The target is UDP-N-acetylglucosamine kinase from Cyanophyceae: MPILTIIAGANGSGKSTLTKRIAGDISLIDPDAIAKEIDPLNPSSAAIAAARQALILCQQYTRAEQSFTIETTLAGNTYLNLMREVKQRGWTVELIYIGIDNPNINVLRVGDRVTLGGHDVPRFDILRRYERSLNNLIKAAKIVDKLTLYDNSTSAGHQLVAIRDREQTTLYMQELPGWLDRSNLNL

The starting design is a helical minibinder of 64 residues: MENILAFLSEEEAEEFEKGFKEFLKEKAKKQGLEEFIEDFDIEDLYEFADEIAIDLFEEFLKSR

The site on the target includes a largely nonpolar helical face (Ala47, Ile48, Ala51, Leu55), a stretch from Thr72 to Tyr79 rich in hydrogen-bonding groups, and a helix bearing Phe124, Asp125, Arg128, Arg129 and Arg132. All structures and binding outcomes here are computed, and none has been measured. Every change is made in the binder, and each mutant is built from and compared with the incumbent, the best design so far.

Q: What does Asp41Ser do in the loop before the binder's third helix?

A: The mutant scores below the starting design. Asp41 rests against target Asn77 and hydrogen-bonds to its backbone, whereas serine finds no lasting partner. The binder shifts, and its Lys27 and Phe40 lose contact with target Ile48 and Ala51, respectively. The shorter, uncharged side chain may be unable to anchor this loop, and Asp41 stays.

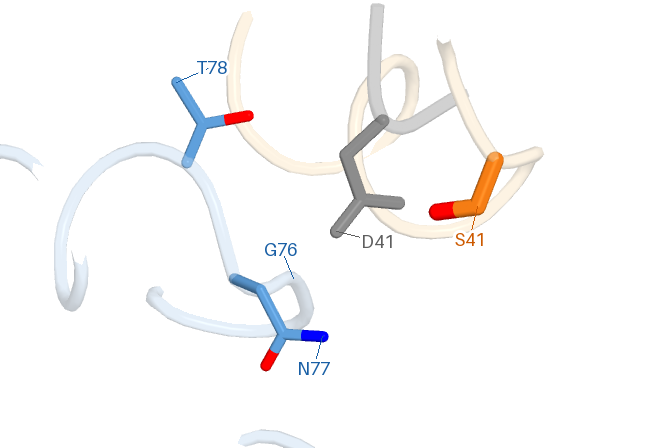
Asp41Ser is shown near target Gly76, Asn77 and Thr78, with the old side chain gray, the new one orange and target residues blue. Dashes in these pictures mark polar contacts in a single prediction; the text follows the consensus of the predictions, so the two can differ.

Q: How do Phe7Asn, Glu47Asp and Phe48Leu fare together?

A: They score about level with the incumbent and are not kept. Position 7, in the opening loop, has no stable contact either way. In the third helix, Asp47 retains the hydrogen bond to target Thr72 and adds bonds to Thr73, but leaves Tyr79. Phe48 spreads across target Pro31, Asp32 and nearby alanines, of which the smaller leucine keeps only Ala47. Polar gains may offset the lost packing.

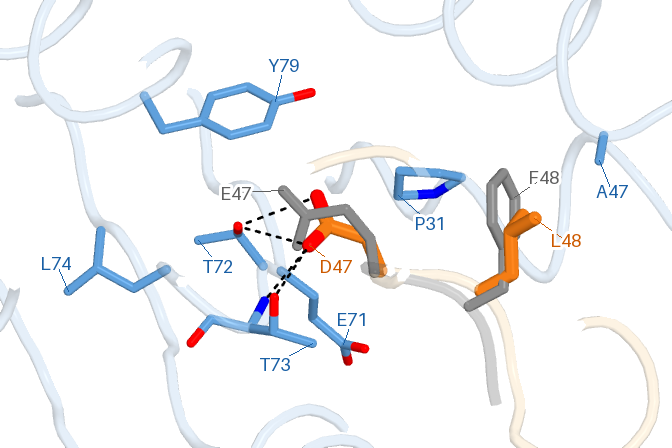
Glu47Asp and Phe48Leu appear with target Pro31, Ala47, Thr72, Thr73 and Tyr79.

Q: What follows from Glu10Trp in the first helix and Leu33Trp in the second?

A: The modelled interface deteriorates. Glu10 gives up its salt bridge to target Arg128, and tryptophan offers no contact in return. Trp33 still meets target Ile48 and Ala49 and also reaches Arg52, but binder Gln31 loses its bond to the target's Ser45 backbone and binder Phe36 leaves Ile48. Lost charge pairing, crowding by the large ring, or both could be responsible.

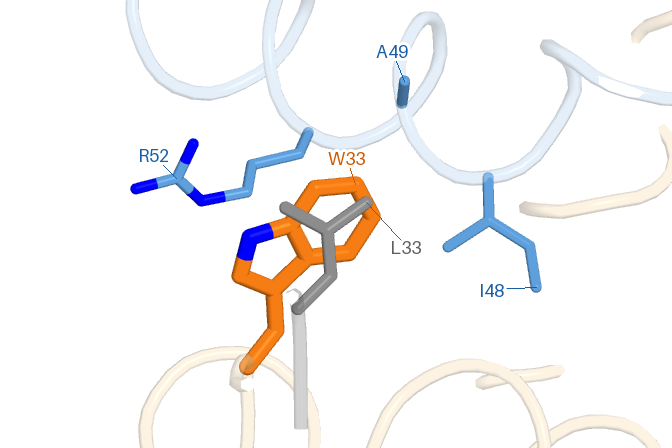
Leu33Trp is drawn beside target Ile48, Ala49 and Arg52.

Q: How does the design respond to Lys27His with Phe57Lys?

A: It underperforms in silico. In the incumbent, Lys27 of the first helix lies against target Ile48, and Phe57 of the fourth against target Asp125. The mutant cannot be placed reliably, so its contacts are unknown. A lysine near an aspartate might seem attractive, but nothing here shows that such a pair forms.

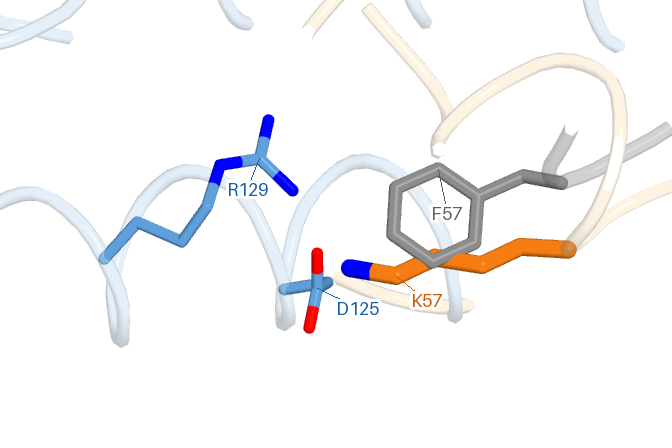
Phe57Lys is overlaid on the earlier design's pose, near target Asp125 and Arg129.

Q: What is the effect of Ala13Asp, Leu24Phe and Phe36Pro?

A: The set is predicted to destabilize the complex severely. Before the changes, Ala13 touches target Phe124, Leu24 grazes target Ile48, and Phe36 covers target Ile48, Ala51, Arg52 and Leu55. No trustworthy pose emerges afterward. Proline removes an aromatic face and may break the second helix, while aspartate brings charge to a nonpolar contact, but no single change can be blamed.

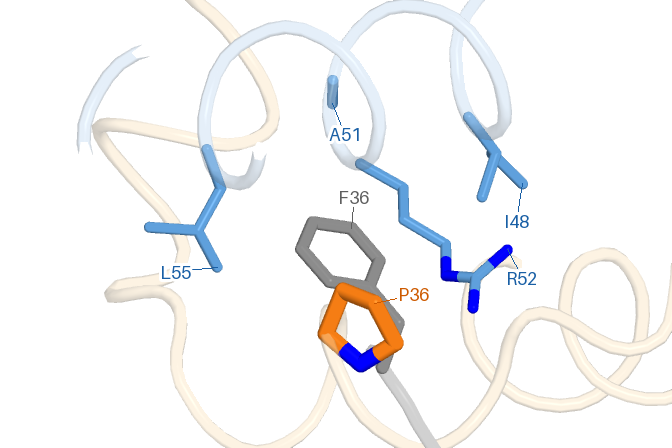
Phe36Pro is shown with target Ile48, Ala51, Arg52 and Leu55.

Q: Where does a mutant with Glu43Asp, Phe48Leu and Ile52Asn stand?

A: It outperforms the starting design in silico and becomes the incumbent. In the third helix, Asp43 forms salt bridges with target Arg129 and Arg132, where glutamate reaches only Arg132. Leu48 leaves the patch around target Pro31 and sits among Ala51, Leu55, Thr78 and Tyr79. In the fourth helix, Asn52 keeps target Ser44 and exchanges Pro43 for Ala47.

The binder also moves, bringing its Glu17 to target Arg129 and its Glu47 to target Leu74 and Gly76. The benefit may come from this new seating as a whole, since Phe48Leu brings no net gain with its earlier companions.

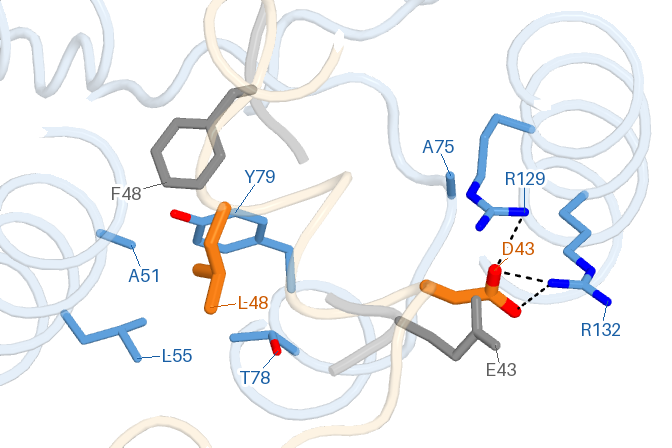
Phe48Leu and Glu43Asp appear with target Ala51, Leu55, Tyr79, Arg129 and Arg132, the old binder overlaid on the new pose.

Q: What happens when the third helix receives Asp44Glu and Glu47Asp?

A: This mutant scores below the new incumbent. Glu44 preserves the hydrogen bonds to target Asn77 and Thr78 and presses against that loop. Asp47 moves its bonding toward target Thr72, Thr73 and Leu74, away from Gly76, Thr78 and Tyr79. Elsewhere, binder Glu10 loses its salt bridge to target Arg128, and binder Glu17 and Asp43 lose theirs to Arg129. Charge is unchanged, so side-chain reach probably matters.

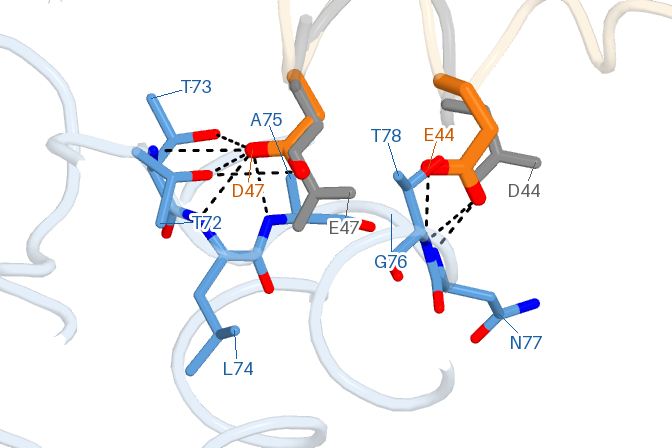
Asp44Glu and Glu47Asp are drawn along target residues Thr72 to Thr78.

Q: What comes of pairing Ile4Lys with Leu45Phe?

A: The modelled interface improves, and both changes are carried forward. Position 4, in the opening loop, has no persistent contact with either side chain. Leu45 in the third helix has none either, but phenylalanine reaches target Ala47 and Ile48. A larger ring covering this nonpolar patch is the likelier explanation, although it is not tested alone and binder Leu5 also gains contact with target Arg123.

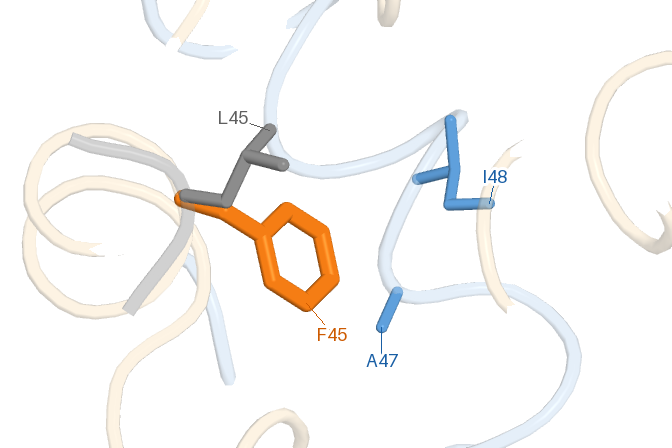
Leu45Phe is shown beside target Ala47 and Ile48.

Q: How do Glu12Asp, Phe45Tyr and Leu56Lys compare with the incumbent?

A: They score far below it. In the incumbent, Glu12 has no regular target partner, Phe45 lies on target Ala47 and Ile48, and Leu56 of the fourth helix also meets Ala47. The mutant's placement is too uncertain to read contacts from. Bringing a hydroxyl and a charge to the same nonpolar patch is a plausible cost, though their effects cannot be separated.

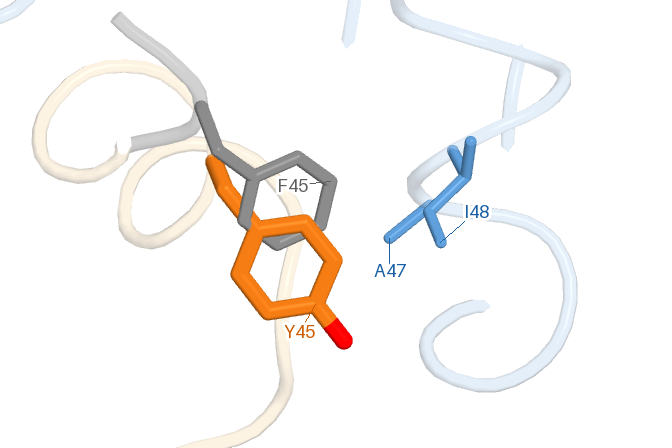
Phe45Tyr appears with target Ala47 and Ile48.

Q: What do Asp43Ala and Glu58Asn do together?

A: Predicted stability is about the same, and the incumbent stays. Ala43 still touches target Arg132 but cannot form the salt bridges to it and Arg129. Position 58 in the fourth helix goes from no stable contact to brushing target Val110, Asp112 and Pro122. New contacts, including a salt bridge from binder Lys62 to target Asp112, may compensate. The charge at position 43 appears dispensable in this setting.

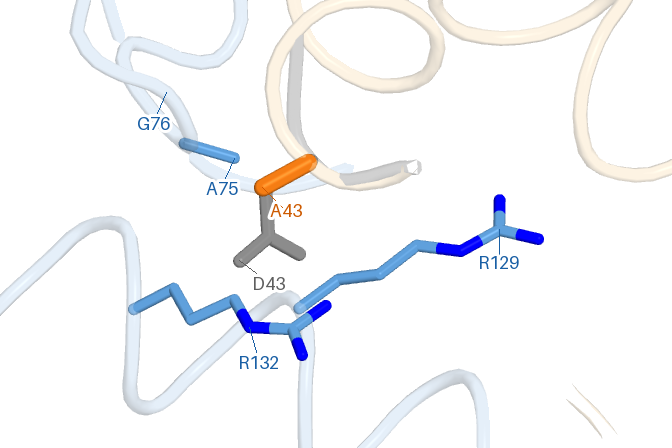
Asp43Ala is drawn with target Ala75, Gly76, Arg129 and Arg132.

Q: What is the result of Glu17Leu, Asp43Val and Leu56Ser?

A: The modelled interface deteriorates sharply. Glu17 in the first helix pairs with target Arg128, Arg129 and Arg132, while leucine only skims Asp125 and Arg128. Val43 stays against target Arg132 without salt bridges, and Ser56 makes just glancing contact with target Ser44 and Ala47. Because the previous mutant tolerates a neutral residue at 43, suspicion falls more on positions 17 and 56, although valine's branched side chain also suits a helix poorly.

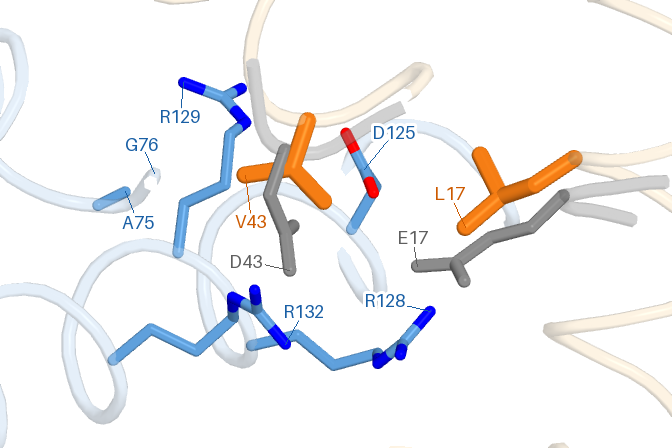
Asp43Val and Glu17Leu are shown with target Asp125, Arg128, Arg129 and Arg132.

Q: What if Asp43Glu, Leu48Phe and Asn52Ile restore the starting residues at these positions?

A: The mutant underperforms in silico by a wide margin. Glu43 keeps the salt bridge to target Arg132, but both it and binder Glu17 lack one to Arg129. Phe48 adds contact with target Pro31. Ile52 touches more of the target yet cannot make asparagine's hydrogen bonds to Asp32 and the Ser44 backbone. The extra packing apparently does not repay the lost polar interactions.

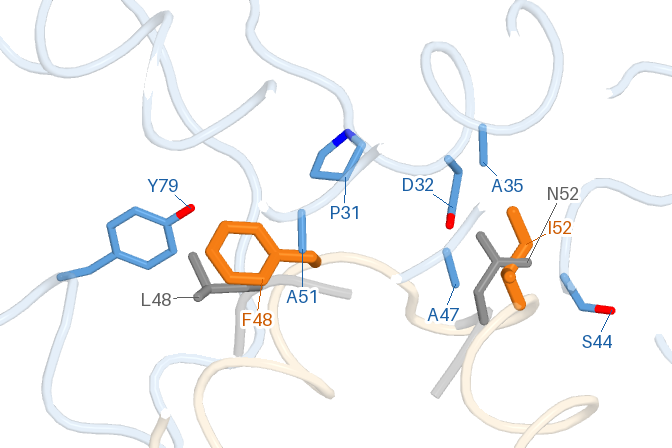
Asn52Ile and Leu48Phe appear with target Pro31, Asp32, Ser44, Ala51 and Tyr79.

Q: How does Asn52Ile fare alongside Asp55Lys in the fourth helix?

A: The pair is predicted to destabilize the complex greatly. Ile52 rests on target Pro43 and Ser44, again without the hydrogen bonds, while position 55 touches Ser44 before and after. The binder shifts, and its Tyr46 no longer lies against target Asp125. Two large setbacks sharing Asn52Ile suggest that the asparagine matters, though neither isolates it and the charge reversal could contribute.

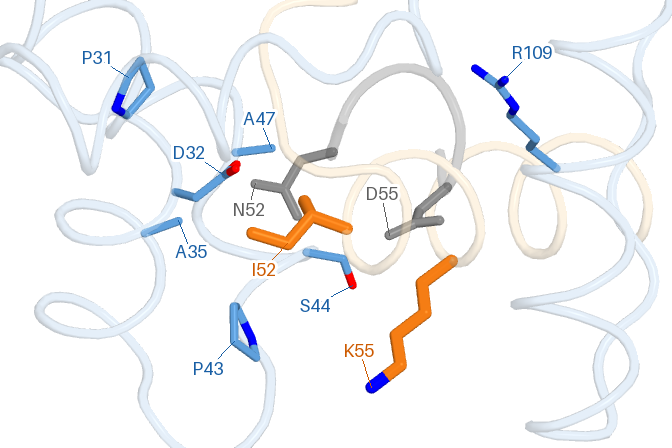
Asn52Ile and Asp55Lys are drawn with target Asp32, Pro43, Ser44 and Ala47.

Q: What does Glu47Asp do on its own?

A: It scores above the incumbent and is kept. Glutamate bonds to the backbone of target Gly76, Thr78 and Tyr79. Aspartate instead bonds to target Thr72 and Thr73 and to the backbone of Leu74, Ala75 and Gly76, so the shorter acid seems to fit this loop more closely. The same change appears earlier in one level and one losing mutant, where companion changes or a different background may mask its value.

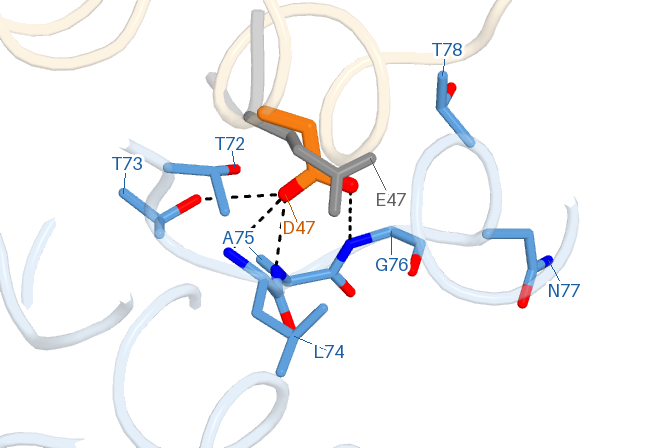
Glu47Asp is shown along target residues Thr72 to Thr78.

Q: What is the effect of Ile42Val in the third helix?

A: The mutant performs about as well as the incumbent in silico and is not adopted. Either side chain only grazes target Arg129, which fits the small effect of removing a methyl group. Contacts elsewhere come and go without a clear net benefit.

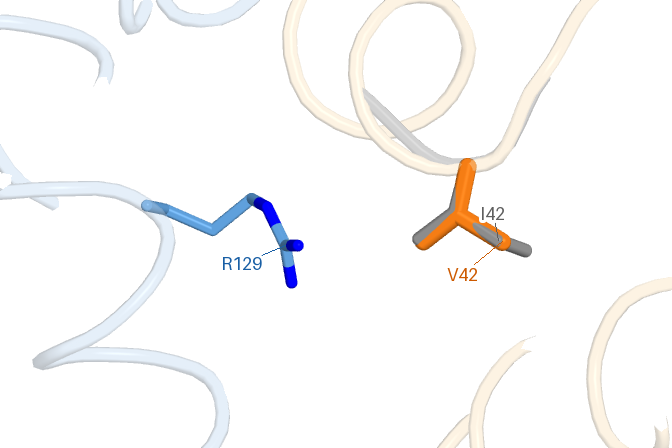
Ile42Val appears beside target Arg129.

The best design carries Ile4Lys, Glu43Asp, Leu45Phe, Glu47Asp, Phe48Leu and Ile52Asn. It scores far above the start, and its interface is predicted with confidence.

Its sequence is: MENKLAFLSEEEAEEFEKGFKEFLKEKAKKQGLEEFIEDFDIDDFYDLADENAIDLFEEFLKSR

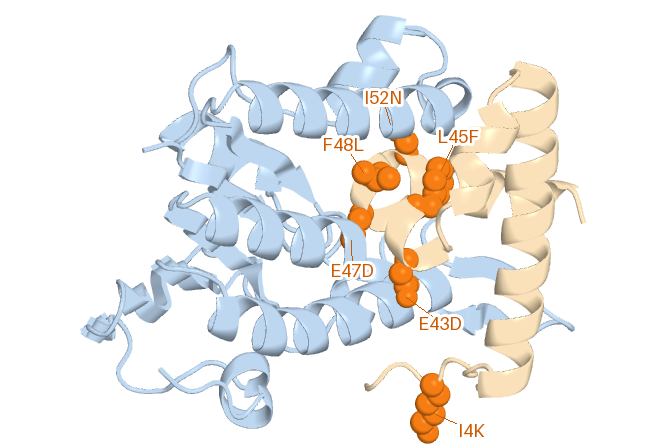
The final complex is shown with the target pale blue, the binder pale orange and side chains that differ from the start as orange spheres.

The predictions favor a binder whose third helix presents short acids to the target's Thr72 to Tyr79 stretch. Asp47 has the clearest support, as the one gain made by a single change, and Asp44 bonds to target Asn77 and Thr78 nearby. Against the target's Ala47, Ile48 and Ala51 face, they favor hydrophobic side chains: Leu33, Phe36, Phe45, Leu48 and Leu56. The target's arginines are met by binder Glu10, Glu17 and Asp43, of which Asp43 seems replaceable. At binder position 52, near target Pro31 and Asp32, a hydrogen-bonding asparagine appears preferable to isoleucine.

The predictions disfavor mutants that put polar groups at binder positions 45 and 56, remove the acids at 10 or 17, lengthen Asp44, or bring proline or tryptophan into the second helix. These warnings are inferred from combined changes, while Asp41Ser is disfavored by itself in the starting design.